Sequence changes in a minibinder against a Bacilli NTP pyrophosphohydrolase

The target was the NTP pyrophosphohydrolase including oxidative damage repair enzyme, from Bacilli.

Target sequence: MNYKFWTVVMIQKEDRVLLLNRQHDHFKGYIPPGGKVDFPEGFAEGAIREVKEETGLDVQSLVFKGISHYTNPELHDHFIIYNYWTDHFTGEVLGSCNEGELEWVKISEARNYPMQEDIQVRFDLFFEPGTFEIHTMWDERNNQIDKRIIHKL

Starting minibinder sequence: VVVDSSDLAGLDLDEFLAKFGHNPFQAMQFIRRIAKEDGLTREEFESLVENGDESVLAGFSDVRRKFMIQAVRDFKYDLDDVDFIMDGVEQ

The predicted pose of the binder on its target:
């Protein structure tokens, strides 16, 4: 059984969210800050570290929004993304990071930005009350998504 | 009729970027598929990840070589990720 753990943090200031515009590599699109959890750190600690590294912001608190659980049943693989939200942070946003440029984007306009499909699926869930679980199952034989199930909890 | 069966299971690099962009799970599934199909060893993959040794991909098609290099660099894989990826590749 193989496990990988990642974090994503939707950072909100008033009516805007901080997104990374990946213009300087081959994986283009707007994403929230995040990254791998470095064993043996905790998920919240990893999320705070990644935000600091990528944005320069010091997150003061996190709200847990849910998990994105990706499975490959043939290979017994699990990818788990812990999704967080915050409006409690200090510091000044970096102009850019190694992955691209940081932008404050109006939430009402964010869906008009070229966000990757995977982010688009869960974007609104960050701003709704409660938590979510998204289960995506990989079809190893056909090398594609078999199904995606969304639970609002 | 010539059927090209060398692509990423019908998915080229541009199609991958448009659909999966910043999804580390899907990138790892494609990397594992390529490693299995093209016979990439753990030592070769470690050399690519740790040292940027692109010569280990000399036997790959241009599409698969480009994808491997870009995916490893763009997702910032490290030696811990090599263990995860190669554990799914059976000899």
């Amino acid at each position: 059984m193989n496990y990988k753990f990642w974090t994503v943090v939707m950072i909100q200031k008033e009516d805007r969210v901080l997104l990374l515009n990946r213009q300087h590599d081959h994986f283009k699109g707007y994403i929230p800050p995040g990254g791998k959890v470095d064993f043996p750190e905790g998920f919240a600690e990893g999320a705070i570290r990644e935000v600091k590294e990528e944005t320069g912001l010091d997150v003061q608190s996190l709200v847990f929004k849910g998990i994105s659980h990706y499975t490959n049943p043939e290979l017994h693989d699990h990818f788990i993304i812990y999704n967080y939200w915050t409006d409690h942070f200090t510091g000044e946003v970096l102009g850019s990071c190694n992955e691209g440029e940081l932008e404050w984007v109006k939430i009402s306009e964010a869906r008009n930005y070229p966000m990757q499909e995977d982010i688009q699926v869960r974007f609104d869930l960050f701003f709704e009350p409660g938590t979510f679980e998204i289960h995506t199952m990989w079809d190893e034989r056909n090398n594609q998504i078999d199904k995606r199930i969304i639970h609002k909890l | 009729v010539v059927v090209d069966s060398s692509d990423l299971a019908g998915l080229d690099l541009d199609e991958f970027l448009a659909k999966f962009g910043h999804n580390p799970f899907q990138a790892m599934q494609f990397i594992r598929r390529i490693a299995k199909e093209d016979g990439l060893t753990r030592e070769e993959f470690e050399s690519l990840v740790e040292n940027g040794d692109e010569s280990v991909l000399a036997g790959f098609s241009d599409v698969r070589r480009k994808f491997m290099i870009q995916a490893v660099r763009d997702f910032k894989y490290d030696l811990d990720d090599v263990d995860f990826i190669m554990d799914g590749v059976e000899q």

All structures and all effects of sequence changes were inferred from computed predictions, not measured.

Introduced into the starting binder in the first round, D74L was a large setback for predicted binding. Binder Asp74, in helix 4, had only grazed target Arg22 and His26. The variant could not be placed reliably on the target, so the cause was uncertain, although a carboxylate plausibly suited the nearby arginine better than leucine did.

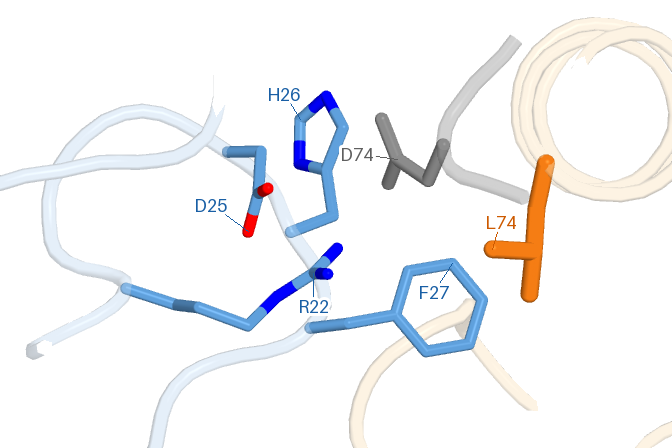
D74L overlaid on the earlier pose near target Arg22, Asp25, His26 and Phe27, with the old side chain gray, the new one orange and target residues blue. These views use one predicted model apiece and draw its polar contacts as dashes; a bond that most other predictions lack is treated as absent in the text.

The next change, D81E, seemed to diminish predicted affinity. In helix 5, binder Asp81 had formed salt bridges with target Lys4 and Lys36. Glutamate kept the charge but lengthened the side chain, and without a dependable model of the complex its cost went unexplained.

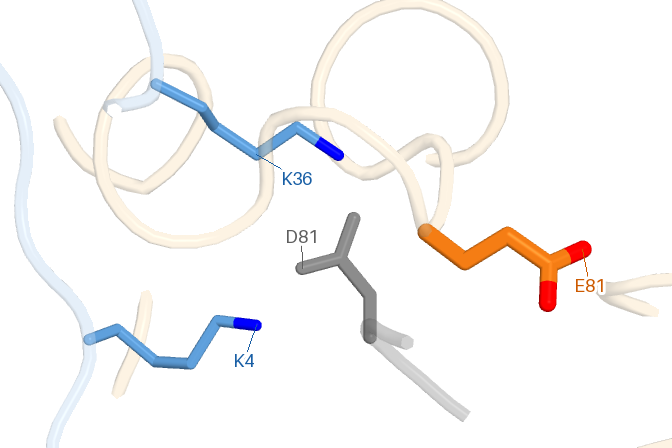
D81E overlaid on the earlier pose, beside target Lys4 and Lys36.

In the R32L variant, modelled recognition of the target was far poorer. Arg32 of binder helix 2 had rested against target Leu75 and paired with target Asp77. Leucine removed a polar group from this site, but no trustworthy arrangement emerged to show the consequences.

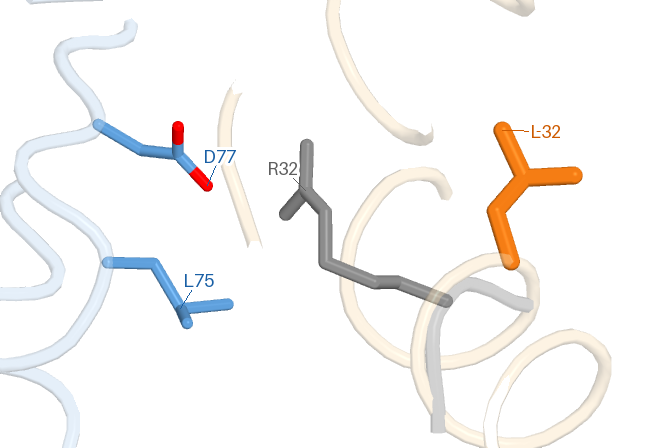
R32L overlaid on the earlier pose, beside target Leu75 and Asp77.

For the R73K variant, binding was predicted to deteriorate sharply. Binder Arg73, in helix 4, had made no consistent contact, and the variant's placement was uncertain, so contacts did not explain the result. The starting design remained the running best.

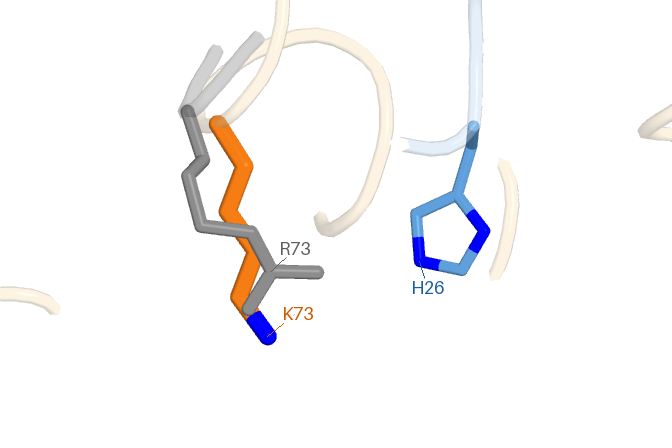
R73K overlaid on the earlier pose, near target His26.

In the fifth round, F20G was a large improvement for predicted binding and gave the new running best. Binder Phe20, in a loop, had no stable partner, and glycine only brushed target Asp25 and His26. However, binder Gly21 and His22 gained backbone-to-backbone hydrogen bonds with target His26, and His22 settled against target Phe27. Glycine's conformational freedom probably let the loop fit the target's main chain.

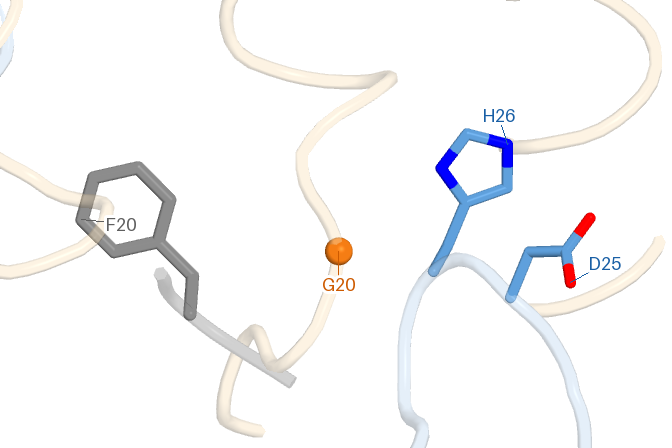
F20G near target Asp25 and His26, with the old binder overlaid on the new pose.

On that background, D78E seemed to diminish predicted affinity greatly. Binder loop residue Asp78 had paired with target Lys36, whereas glutamate paired with target Arg22 and lay against Trp6. Binder Asp80 took over the lysine, but binder His22 lost its backbone bond to target His26, and binder Pro24 left target Trp6 and Phe79. The longer acid may have pulled the interface out of register.

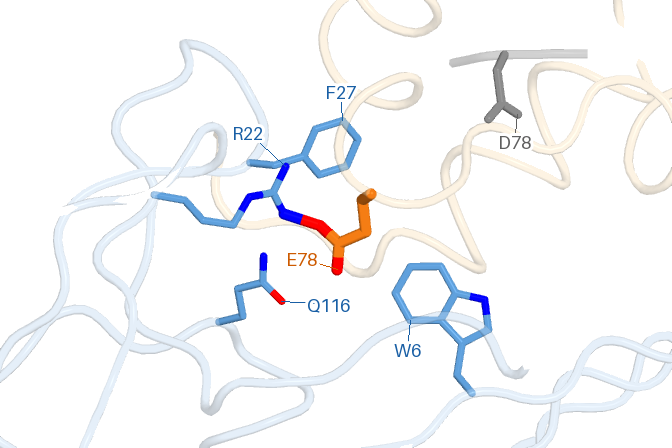
D78E among target Trp6, Arg22, Phe27 and Gln116, with the old binder overlaid on the new pose.

In the D81W variant, predicted recognition was intact but no better, and the change was not kept. Tryptophan traded the aspartate's salt bridges for packing against target Lys4, Trp6, Lys36 and Phe79, while binder Met28 lost touch with target Lys4. The broad ring perhaps repaid the lost charge pairing, a compensation that glutamate could not have offered for any disturbed geometry.

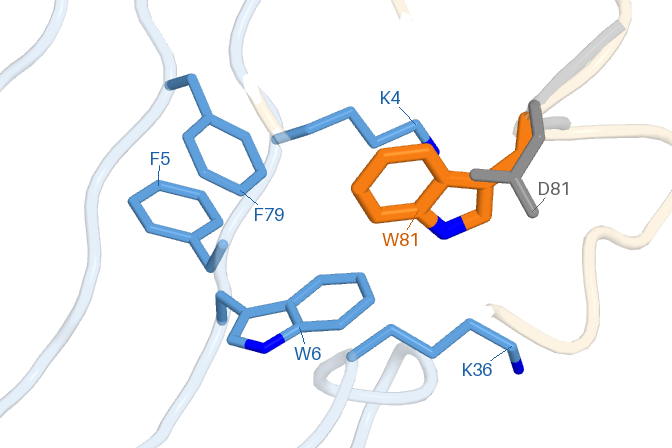
D81W among target Lys4, Trp6, Lys36 and Phe79.

For the A27E variant, computed binding deteriorated. Both alanine and glutamate at this helix 2 position touched target Phe27, but binder His22 lost its contact with that ring and its backbone bond to target His26. A larger, charged group probably crowded the neighbouring binder loop.

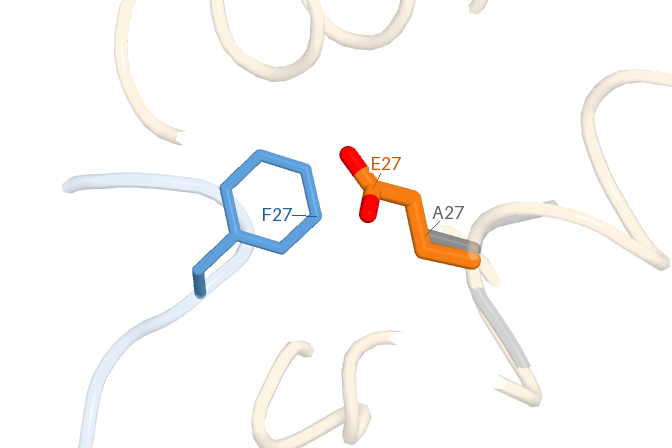
A27E beside target Phe27.

Introduced into helix 4, A71G was about neutral for predicted binding and was not carried forward. Binder Ala71 had leaned on target Phe27, which glycine scarcely reached. That methyl contact apparently contributed little.

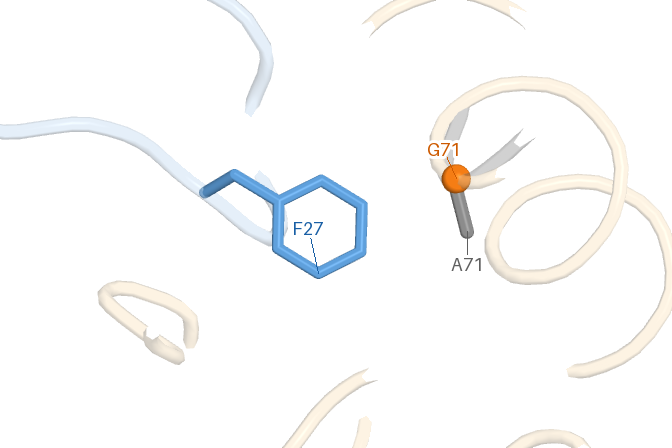
A71G beside target Phe27.

In the tenth round, Q29Y seemed to reduce predicted affinity severely. Binder Gln29, in helix 2, had hydrogen-bonded to target Asn72 and lain against Trp138. Tyrosine touched both but made no such bond, and binder Pro24 lost contact with target Phe79. The ring was probably too bulky to reproduce the amide's fit.

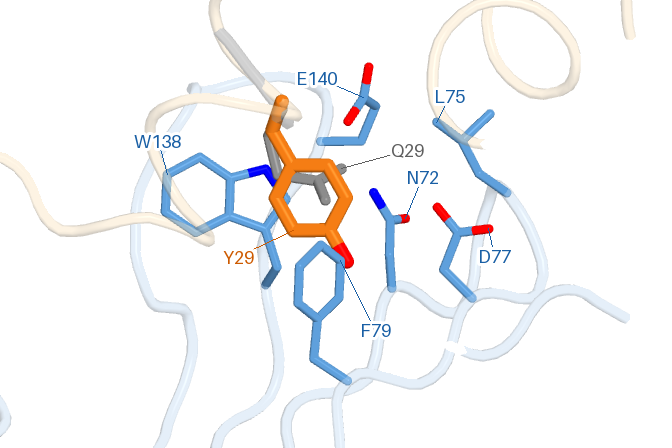
Q29Y among target Asn72, Leu75, Phe79 and Trp138.

In the R32E variant, modelled recognition was essentially intact, and the running best stood. Glutamate still met target Leu75 but sat near the like charge of target Asp77. Meanwhile, binder Gln29 gained a hydrogen bond to that aspartate, and binder His22 gained packing with target His26. The salt bridge thus appeared dispensable here. Leucine's earlier cost may have reflected lost polarity, or a less tolerant binder before F20G.

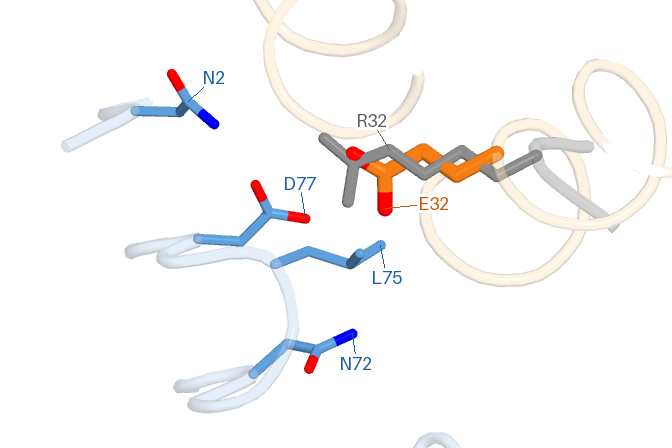
R32E among target Asn2, Asn72, Leu75 and Asp77.

For the Q29I variant, binding was expected to weaken. Isoleucine preserved the contact with target Trp138 but could not hydrogen-bond to Asn72. Binder Pro24 and Phe30 also parted from target Phe79 and Asn143, respectively. Together with Q29Y, this suggested that packing alone could not replace glutamine's slender, polar side chain.

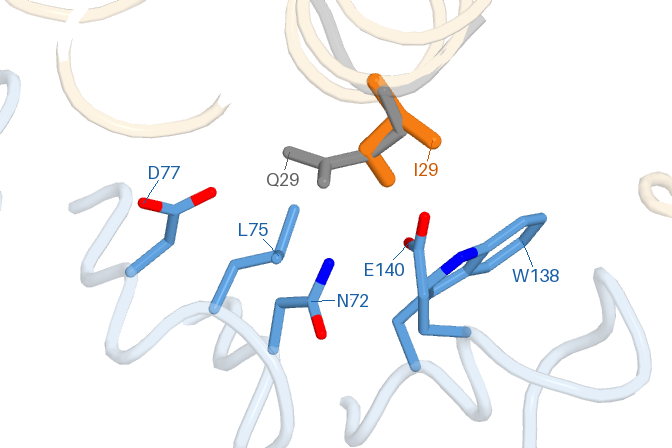
Q29I among target Asn72, Leu75, Asp77 and Trp138.

Introduced into helix 4, K66S was an improvement for predicted binding and joined F20G in the running best. Binder Lys66 had paired with target Asp25 and rested on His26. Serine instead hydrogen-bonded to that histidine, as did the backbone of binder Phe67. Binder Asn23 gained a hydrogen bond to target Asp118, while binder Asp74 lost its bond to target His24. A closer polar fit around target His26 apparently outweighed the salt bridge.

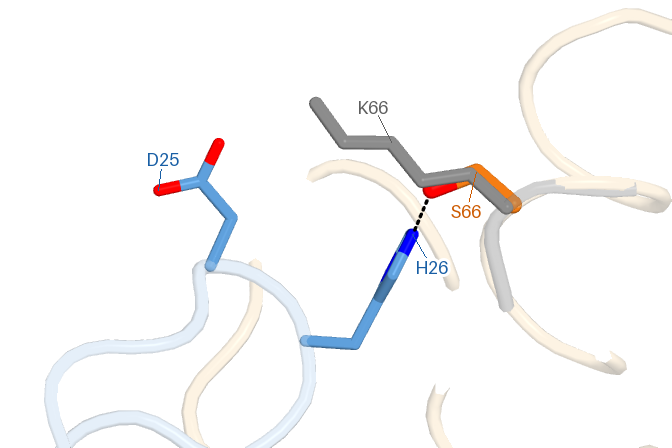
K66S beside target Asp25 and His26.

N23L seemed to lower predicted affinity relative to this running best. Binder loop residue Asn23 had touched and hydrogen-bonded to target Asp118, whereas leucine merely lay against target Gln116 and Asp118. The bond from binder Asp74 to target His24 returned, but a hydrocarbon was probably a poor neighbour for these polar groups.

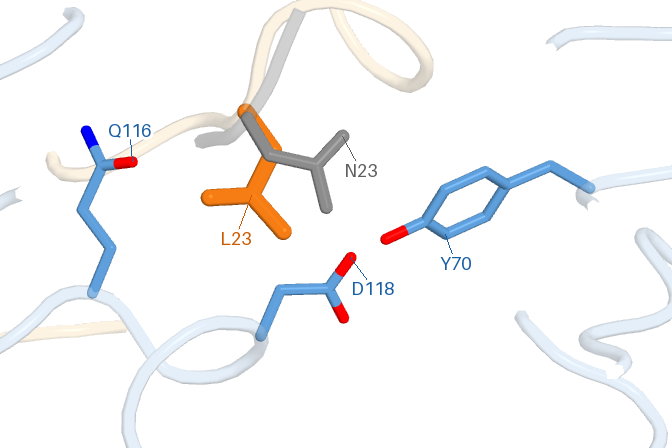
N23L near target Tyr70, Gln116 and Asp118.

In the F25E variant, computed recognition was poorer. Binder Phe25, in helix 2, had nestled among target Tyr70, Phe79 and Trp138. Glutamate instead met target Trp6 and Ile81 and approached the negative charge of Asp118. Lost aromatic packing and charge repulsion were both plausible costs, which added contacts from binder helix 5 did not offset.

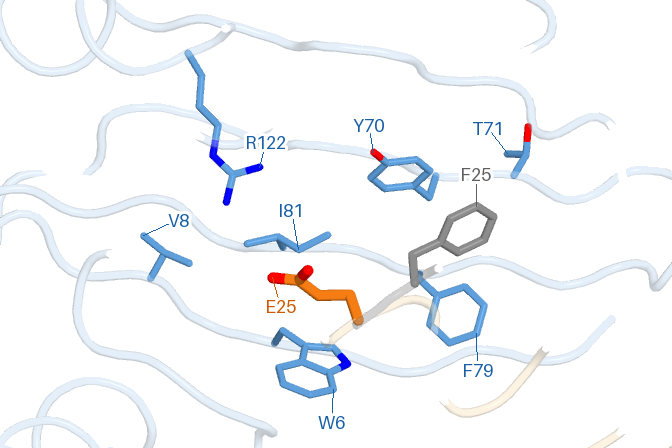
F25E among target Trp6, Tyr70, Phe79 and Ile81.

For the F16K variant, binding was predicted to improve, and the change entered the running best. Binder Phe16, in helix 1, had only skimmed target Asn142 and Asn143, whereas lysine hydrogen-bonded to their backbone. Binder Phe25 added contact with target Thr71, although binder Asn23 lost its bond to target Asp118. A flexible hydrogen-bond donor probably suited the backbone carbonyls better than a ring.

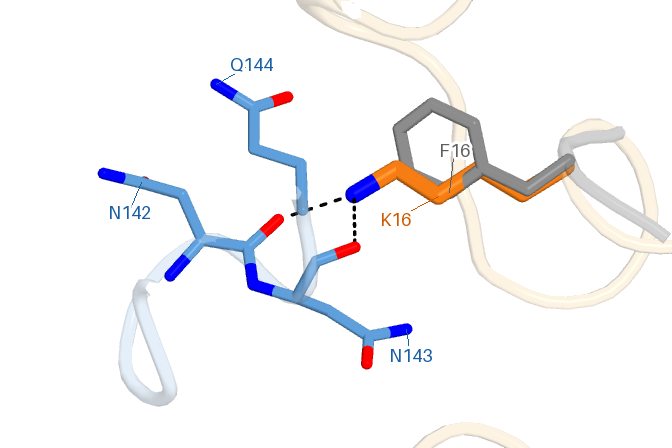
F16K beside target Asn142, Asn143 and Gln144.

Introduced into helix 4, V63I was roughly neutral for predicted binding and was not retained. Isoleucine pressed against target His26, which valine had hardly reached, but binder Gln70 lost its hydrogen bond to that residue's backbone. The gain and loss may have cancelled.

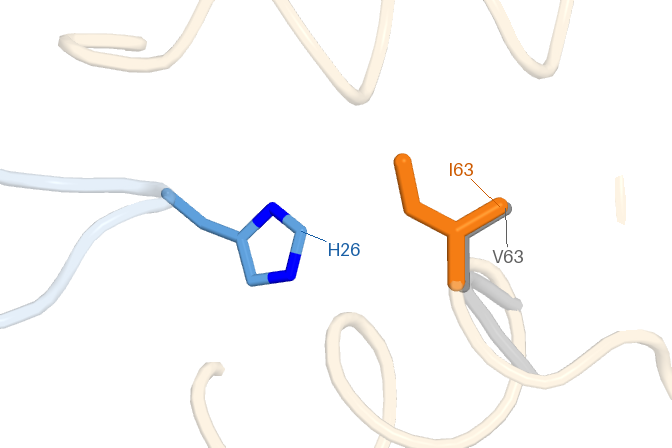
V63I beside target His26.

The best design overall carried F16K+F20G+K66S and was predicted to bind far better than the start.

Final sequence: VVVDSSDLAGLDLDEKLAKGGHNPFQAMQFIRRIAKEDGLTREEFESLVENGDESVLAGFSDVRRSFMIQAVRDFKYDLDDVDFIMDGVEQ

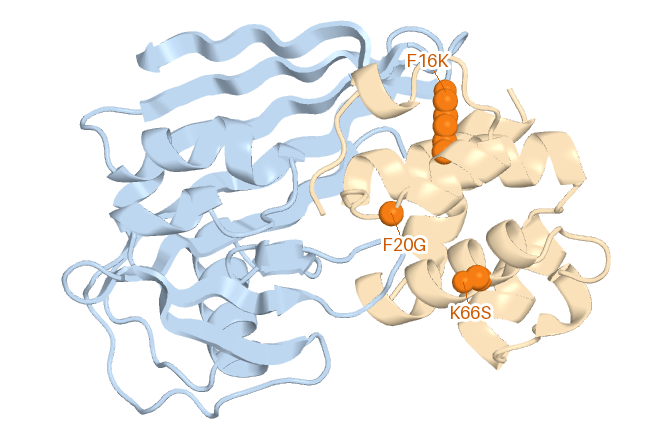
The final complex, with the target pale blue, the binder pale orange and the side chains changed by F16K+F20G+K66S as orange spheres.

The predictions favored a binder that set helix 2 against the target's aromatic surface, with Pro24 on target Trp6 and Phe79, an aromatic side chain at position 25, and glutamine at 29 to reach target Asn72. Around target His26 and Phe27, they favored small binder residues: glycine at 20, alanine at 27 and serine at 66. Hydrogen-bond donors were preferred at binder positions 16 and 23, where lysine met target backbone and asparagine faced an acid.

They also favored keeping binder Arg73, Asp74 and Asp78, which in the final model engaged target His24, Arg22 and Lys36, respectively. Binder position 81 accepted aspartate or tryptophan, position 32 accepted either charge, and positions 63 and 71 tolerated small changes in size. The changes to avoid, by these predictions, were lengthening the binder's aspartates at 78 and 81 to glutamate, placing acids at 25 or 27, and replacing the polar side chains at 23, 29, 32 or 74 with largely hydrophobic ones.